# Nanobody mutations against Escherichia coli YbgA

Target, the uncharacterized protein YbgA: MNLQRFDDSTLIRIFALHELHRLKEHGLTRGALLDYHSRYKLVFLAHSQPEYRKLGPFVADIHQWQNLDDYYNQYRQRVVVLLSHPANPRDHTNVLMHVQGYFRPHIDSTERQQLAALIDSYRRGEQPLLAPLMRIKHYMALYPDAWLSGQRYFELWPRVINLRHSGVL

Starting nanobody binder, numbered sequentially: EVQLVESGGGVVQPGRSLRLSCAASGFEVSGDFESWVRQAPGKGLEWIGDIDPDGEIDYNPSLKSLVTISRDDSTNTLYLQMNSLRAEDTAIYYCAKISFGSDDLDVLWGKGTLVTVSS

Computed backbone of the complex, before any changes:
Amino acid sequence: MNLQRFDDSTLIRIFALHELHRLKEHGLTRGALLDYHSRYKLVFLAHSQPEYRKLGPFVADIHQWQNLDDYYNQYRQRVVVLLSHPANPRDHTNVLMHVQGYFRPHIDSTERQQLAALIDSYRRGEQPLLAPLMRIKHYMALYPDAWLSGQRYFELWPRVINLRHSGVL
Amino acid sequence: EVQLVESGGGVVQPGRSLRLSCAASGFEVSGDFESWVRQAPGKGLEWIGDIDPDGEIDYNPSLKSLVTISRDDSTNTLYLQMNSLRAEDTAIYYCAKISFGSDDLDVLWGKGTLVTVSS
């Protein structure tokens, strides 16, 4: 048995929790947790917007916590709950539509229309997720944005899709 | 060689409890992430829970009240305790070792142990 038997939610959870474990392993800090939370925003939104919204006040309160290990354990639990909601086409579409706005000042009206149509084709089940994803990654390379470049969403989802199809043994 | 061997499966009546074991050889269970998953007939894999190298356990929220994962480093064995079993808990139960490379995952699966919940 190999990695391709995992569903997408399991693979995303494994990557997300592994990175969180590495933060603790390398000396846990409030800054590292805040950076992790920021880099995972789009991943979280593709899984559960309601759980992401609940997490906001908890993250805003990080400086009020005396025991950072206790904070970490509760944060980790909230991430587990959030990622137990499978990502779905509607939530992915919402993420992709938000992200396309970052390119509006950089690409012409034809390119904007083509990107919007590709996202809508994904929403309707006519194109796989990788189609709008790779177009967005192309624009991210042409028009770098520090926040978008840091988003794990654009690293993890292509990897998960490739692992599912590659049959690595 | 490196392997995981599940045991403790069988036919069990509804409402009963069952403890599954996962014996590791060729590696230390405390060194990586380990996971319990199950696959009911005709279904995909369902995640039950993970244990990390520090011994921290995460459960699938839908199963959290029904299962307990533990690890005994001295016997190099993982355990899954299941309570109040129902027919929908009928599945092949697997343990898995999850190893991280640079940006890659590798998973070692056990052979699985069948649990049948039936009167």
């Amino acid at each position: 048995m190999n990695l391709q038997r995992f569903d997408d939610s399991t693979l995303i959870r494994i990557f997300a929790l592994h990175e969180l474990h590495r933060l603790k392993e390398h000396g846990l800090t409030r800054g590292a947790l805040l950076d992790y939370h920021s880099r995972y925003k789009l991943v979280f939104l593709a899984h559960s917007q309601p759980e992401y919204r609940k997490l906001g006040p908890f993250v805003a309160d990080i400086h009020q916590w005396q025991n950072l290990d206790d904070y970490y354990n509760q944060y980790r639990q909230r991430v587990v709950v959030l990622l137990s909601h499978p990502a779905n086409p509607r939530d992915h579409t919402n993420v992709l539509m938000h992200v396309q706005g970052y390119f509006r000042p950089h690409i012409d009206s034809t390119e904007r229309q083509q990107l919007a149509a590709l996202i809508d084709s994904y929403r309707r089940g006519e194109q796989p997720l990788l189609a709008p994803l790779m177009r967005i990654k192309h624009y991210m390379a042409l028009y770098p944005d520090a926040w978008l470049s840091g988003q794990r969403y654009f690293e993890l989802w292509p990897r998960v899709i490739n692992l599912r199809h590659s049959g690595v043994l | 060689e490196v392997q995981l061997v599940e045991s403790g499966g069988g036919v069990v009546q509804p409402g009963r409890s069952l403890r599954l074991s996962c014996a590791a050889s060729g590696f230390e269970v405390s060194g990586d992430f380990e996971s319990w998953v199950r696959q009911a007939p005709g279904k995909g894999l369902e995640w039950i829970g993970d244990i990390d190298p520090d011994g921290e356990i995460d459960y699938n929220p839908s199963l959290k009240s029904l299962v307990t994962i533990s690890r005994d480093d001295s016997t190099n064995t993982l355990y899954l305790q299941m309570n109040s079993l129902r027919a929908e808990d009928t599945a092949i139960y697997y343990c898995a070792k999850i190893s991280f490379g640079s940006d890659d995952l590798d998973v070692l699966w056990g052979k699985g142990t069948l649990v049948t919940v039936s009167s």

All structures were predicted, and every effect came from comparing computed interfaces rather than from measurement.

## Design 1

The binding prediction for D to W at position 50 and L to N at position 105 of the binder was a large loss. In the starting design, the first reference, D50 formed a salt bridge with target R13, and L105 lay against target L3 and F15. The mutant could not be placed reliably, so its contacts were unknown.

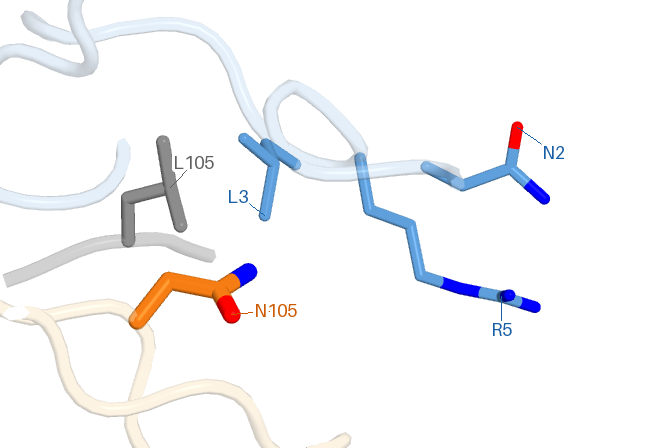
L to N at position 105 near target N2, L3 and R5 (blue), with the old side chain (gray) overlaid on the pose of the new (orange). Only one of the repeated predictions is pictured each time, with dashes for its possible hydrogen bonds; the description keeps to bonds found in a majority of the models.

## Design 2

With D to S at position 58 and V to D at position 107, predicted binding was weaker than for the reference. No dependable pose emerged. Serine could not reproduce the salt bridge from D58 to target R76, and aspartate probably suited hydrophobic target L3 and F6 less than valine had.

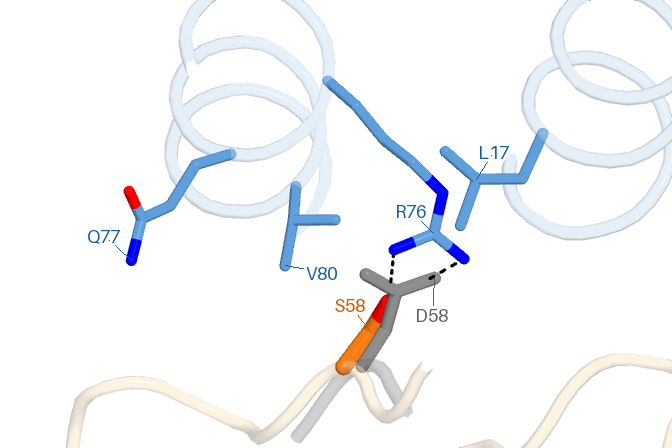
D to S at position 58, with target R76, Q77 and V80.

## Design 3

F to M at position 33 and V to D at position 107 produced far looser modelled binding. F33 had only grazed target L17 and R76. The pose was uncertain, but a second loss involving D107 suggested that charge was unwelcome there.

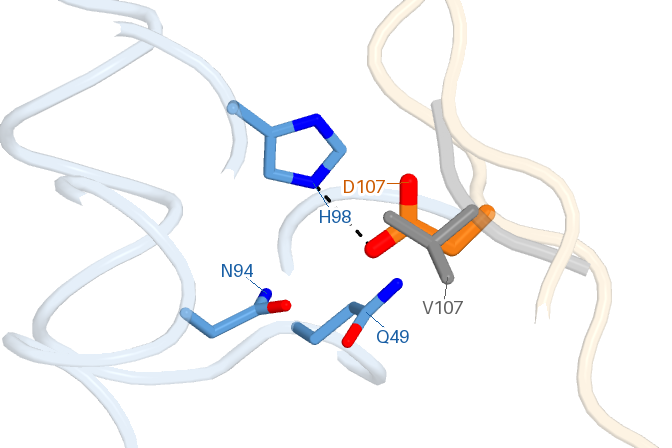
V to D at position 107, with the old binder overlaid on the new pose beside target Q49, N94 and H98.

## Design 4

With D to Q at position 54 and V to Y at position 107, the binder was expected to bind far less avidly. D54 had made scant contact with target H21 and K24. Tyrosine may have been too bulky beside target L3 and F6, although no reliable pose confirmed this.

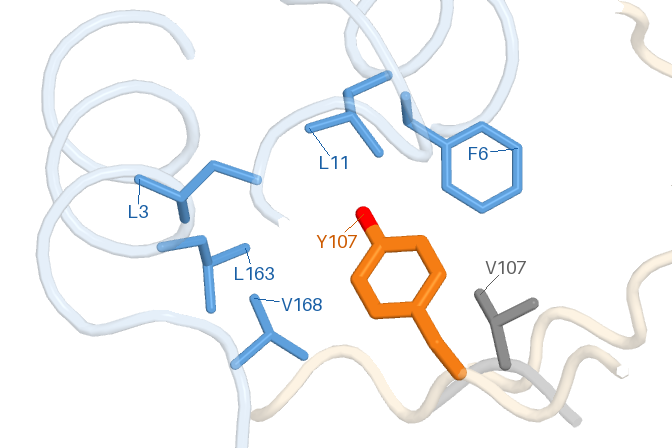
V to Y at position 107, with target L3, F6 and L11.

## Design 5

The predicted effect of L to W at position 105 and V to W at position 107 was weaker binding. Both original residues had rested on the target patch formed by L3, F6 and F15. The tryptophans' placement was unresolved, but hydrophobicity alone appeared insufficient there.

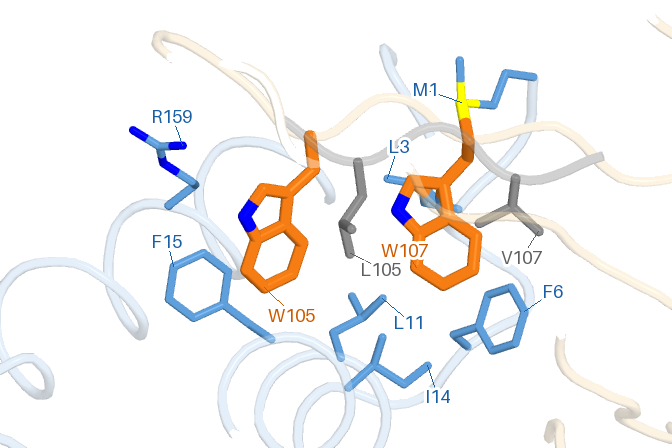
Tryptophan mutations at positions 105 and 107, with target L3, F6 and F15.

## Design 6

The computed result for D to Q at position 52 and E to M at position 56 was a large gain in binding. Position 52 exchanged a salt bridge with target R76 for packing against target H21. E56 had hardly reached target N73, whereas M56 lay against target Y72 and R76. Binder D103 lost its backbone hydrogen bond to target R159. Added packing or reduced negative charge in CDR2 may have helped, but neither mutation was isolated. This design became the reference.

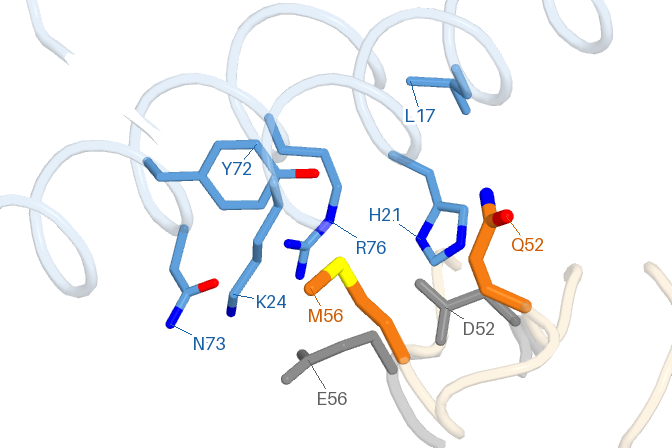
D to Q at position 52 and E to M at position 56, with target H21, Y72 and R76.

## Design 7

With Q to Y at position 52 and D to W at position 103, modelled binding was stronger than for the reference. Y52 stayed against target H21 and added a hydrogen bond to target R76. W103 packed against target R159, which D103 had only brushed, and binder M56 also reached target H21. Aromatic rings can pair favorably with histidine and arginine, a possible source of the gain. Both mutations were carried forward.

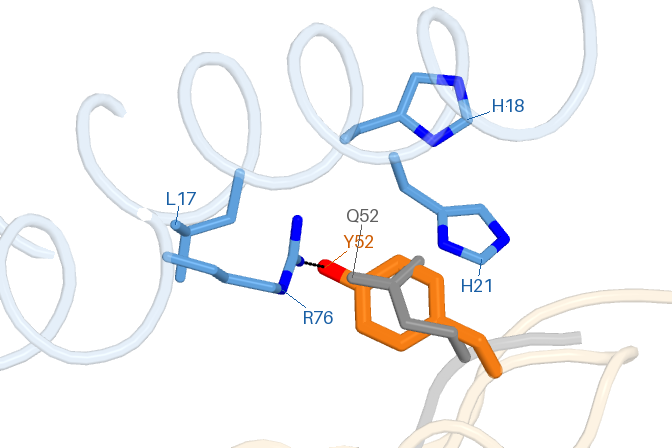
Q to Y at position 52, with target H18, H21 and R76.

## Design 8

Y to Q at position 52 and S to G at position 102 produced roughly equivalent predicted binding. Q52 only skimmed tyrosine's partners, target H21 and R76, and position 102 had no stable contact in either form. Binder P53 and D54 gained contact with target H21, perhaps compensating. The reference was retained.

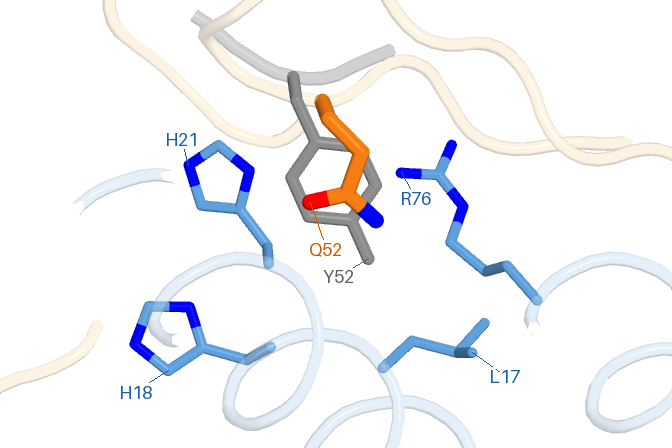
Y to Q at position 52, with target L17, H21 and R76.

## Design 9

With W to D at position 103 and V to I at position 107, the binder was expected to bind much as before. D103 gave up the packing against target R159. I107 kept target F6 and traded target L3 for L169, suggesting that a slightly larger branched side chain still fitted. Neither mutation was kept.

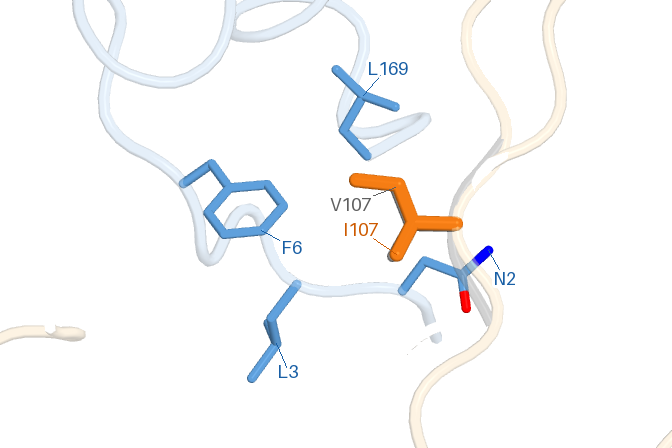
V to I at position 107, with target L3, F6 and L169.

## Design 10

E to M at position 34 and W to D at position 103 made computed binding neither clearly stronger nor weaker. Position 34 formed no lasting target contact before or after. Packing against target R159 disappeared, as did the hydrogen bond from binder Y52 to target R76, so neither seemed essential. Design 7 remained the reference.

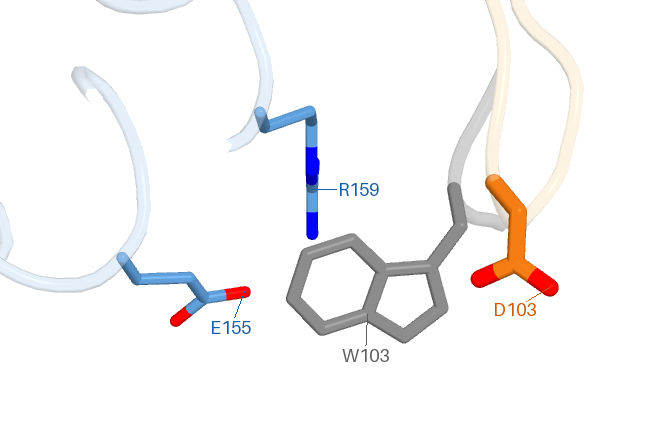
W to D at position 103, with target E155 and R159.

## Design 11

The binding prediction for Y to L at position 52 and M to E at position 56 was essentially no change. L52 kept target H21 but lost the hydrogen bond to target R76. E56 surrendered methionine's packing against target H21, K24, Y72 and R76. A new salt bridge between binder D54 and target K24 may have offset this. The reference stood.

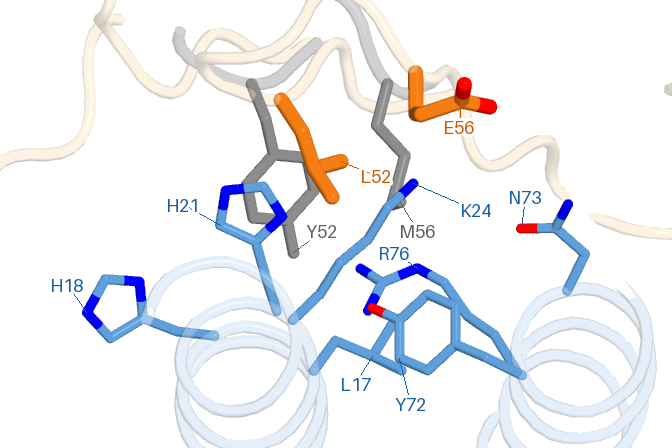
Y to L at position 52 and M to E at position 56, with target H21, K24, Y72 and R76.

## Design 12

With F to M at position 33 and Y to Q at position 52, predicted binding was slightly stronger than for the reference. F33 had lacked a stable contact, whereas flexible M33 reached hydrophobic target I14. Q52 stayed against target H21 without bonding to target R76. Because Q52 had also appeared in the neutral design 8, M33 was the likelier contributor, though it was not tested alone. This design became the reference.

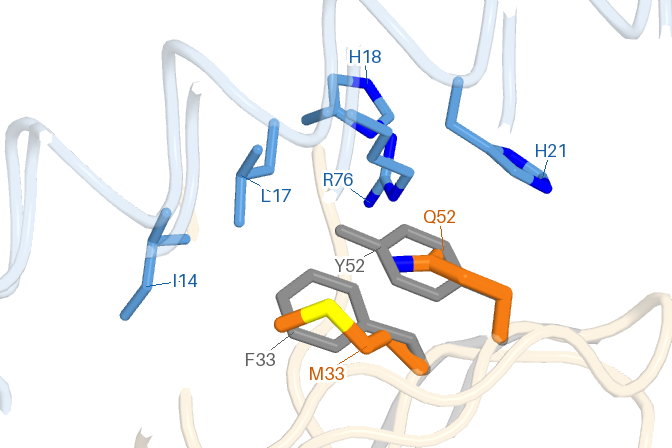
F to M at position 33 and Y to Q at position 52, with target I14, H21 and R76.

## Design 13

M to A at position 33 and D to H at position 54 produced far looser modelled binding. A33 still touched target I14, and H54 preserved the hydrogen bond and packing with target H21, so these contacts did not explain the loss. The binder shifted, however, and its Q52 and M56 no longer lay against target H21.

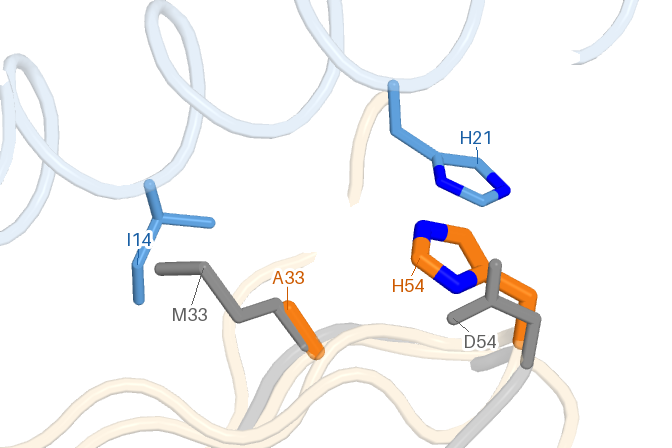
M to A at position 33 and D to H at position 54, with the old binder overlaid on the new pose beside target I14 and H21.

## Design 14

With M to S at position 56 and W to L at position 103, the binder was expected to bind about as well as before. S56 replaced packing against target H21, Y72 and R76 with a hydrogen bond to that arginine, and L103 lost target R159. Binder D54 gained a salt bridge with target K24, again a possible compensation. Neither mutation was adopted.

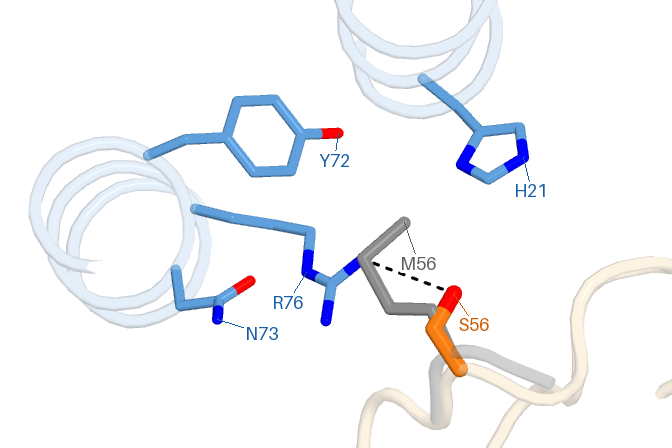
M to S at position 56, with target H21, Y72 and R76.

## Design 15

Q to L at position 52 and M to W at position 56 had little effect on predicted binding. L52 preserved the contact with target H21. W56 kept target R76 but lay against target N73 and Q77 instead of H21 and Y72, suggesting room for a large ring. The reference was unchanged.

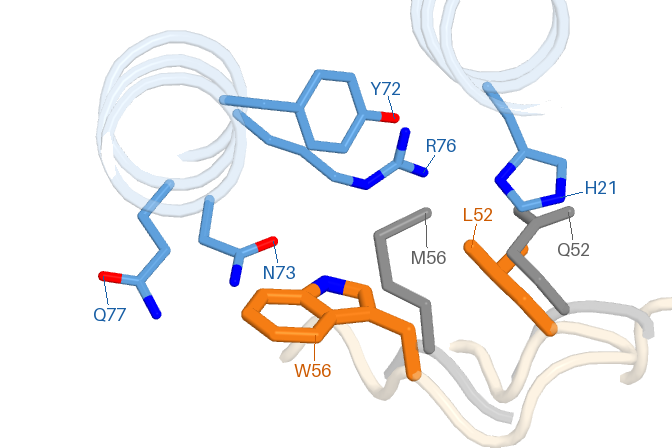
Q to L at position 52 and M to W at position 56, with target H21, N73, R76 and Q77.

## Design 16

The computed result for D to T at position 54 and L to Y at position 105 was a large loss of binding. T54 touched target H21 but no longer hydrogen-bonded to it. Y105 kept target F15 and exchanged target L3 for L11 and L163 as the binder moved. The missing bond or the bulkier ring could have been responsible.

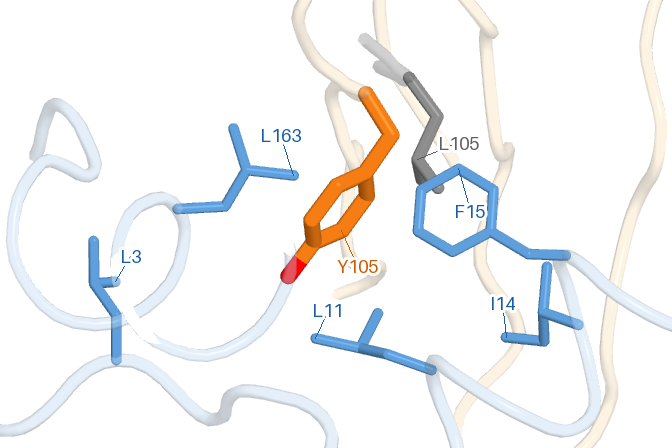
L to Y at position 105, with target L3, L11, F15 and L163.

## Design 17

With Q to E at position 52 and W to D at position 103, predicted binding was about the same as for the reference. E52 kept target H21 and added a salt bridge with target R76. D103 replaced packing against target R159 with a salt bridge and a backbone hydrogen bond, but sat near negatively charged target E155. Repulsion and the cost of desolvating charges may have cancelled any benefit. Neither mutation was retained.

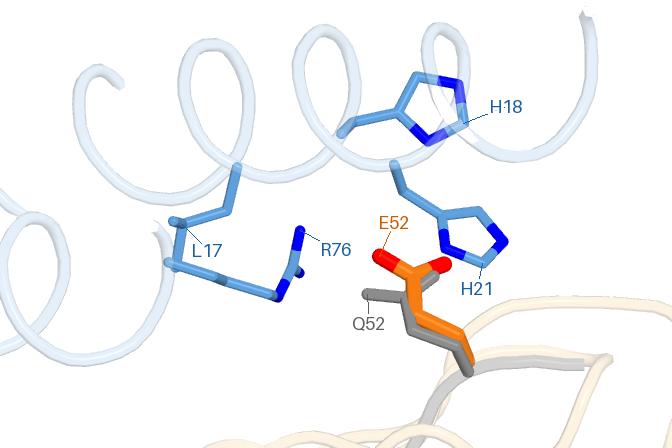
Q to E at position 52, with target H21 and R76.

## What the predictions favored

Design 12 was the best overall, with far better predicted binding than the start. It carried F to M at position 33, D to Q at position 52, E to M at position 56 and D to W at position 103, and its interface was modelled with confidence.

Final sequence: EVQLVESGGGVVQPGRSLRLSCAASGFEVSGDMESWVRQAPGKGLEWIGDIQPDGMIDYNPSLKSLVTISRDDSTNTLYLQMNSLRAEDTAIYYCAKISFGSWDLDVLWGKGTLVTVSS

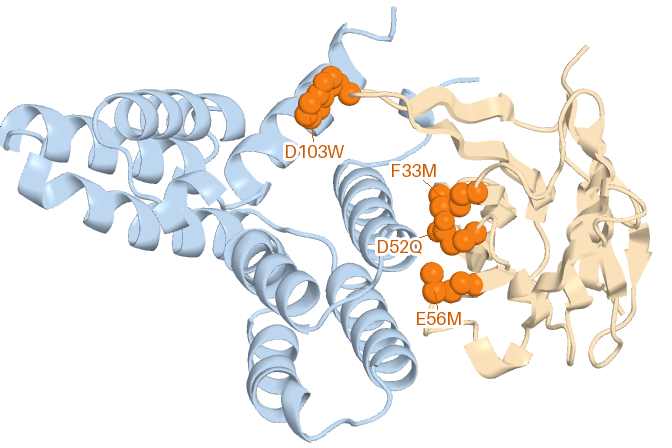
The final complex, with the target pale blue, the binder pale orange and side chains differing from the start as orange spheres.

The predictions favored a binder that covered the target's hydrophobic L3, F6, I14 and F15, using M33, I98, F100, L105, V107 and W109. Alongside this patch, binder D50 and D58 formed salt bridges with target R13 and R76, respectively, and framework W47 and P61 covered target V80. Binder Q52, D54 and M56 gathered around target H21, and W103 lay against target R159.

Because mutations came in pairs, preferences at single positions remained inferences. Medium-sized aliphatic side chains appeared to suit the hydrophobic patch: leucine at binder position 105, valine or isoleucine at 107, and tentatively methionine at 33. Aspartate appeared worth keeping at 50, 54 and 58. Positions 52, 56 and 103 figured in the gains but later accepted varied chemistry, so no single side chain seemed required there. The changes to avoid, each seen only in designs with weaker predicted binding, were polar, charged or bulky aromatic residues at 105 or 107, alanine at 33, and replacement of any of those three aspartates.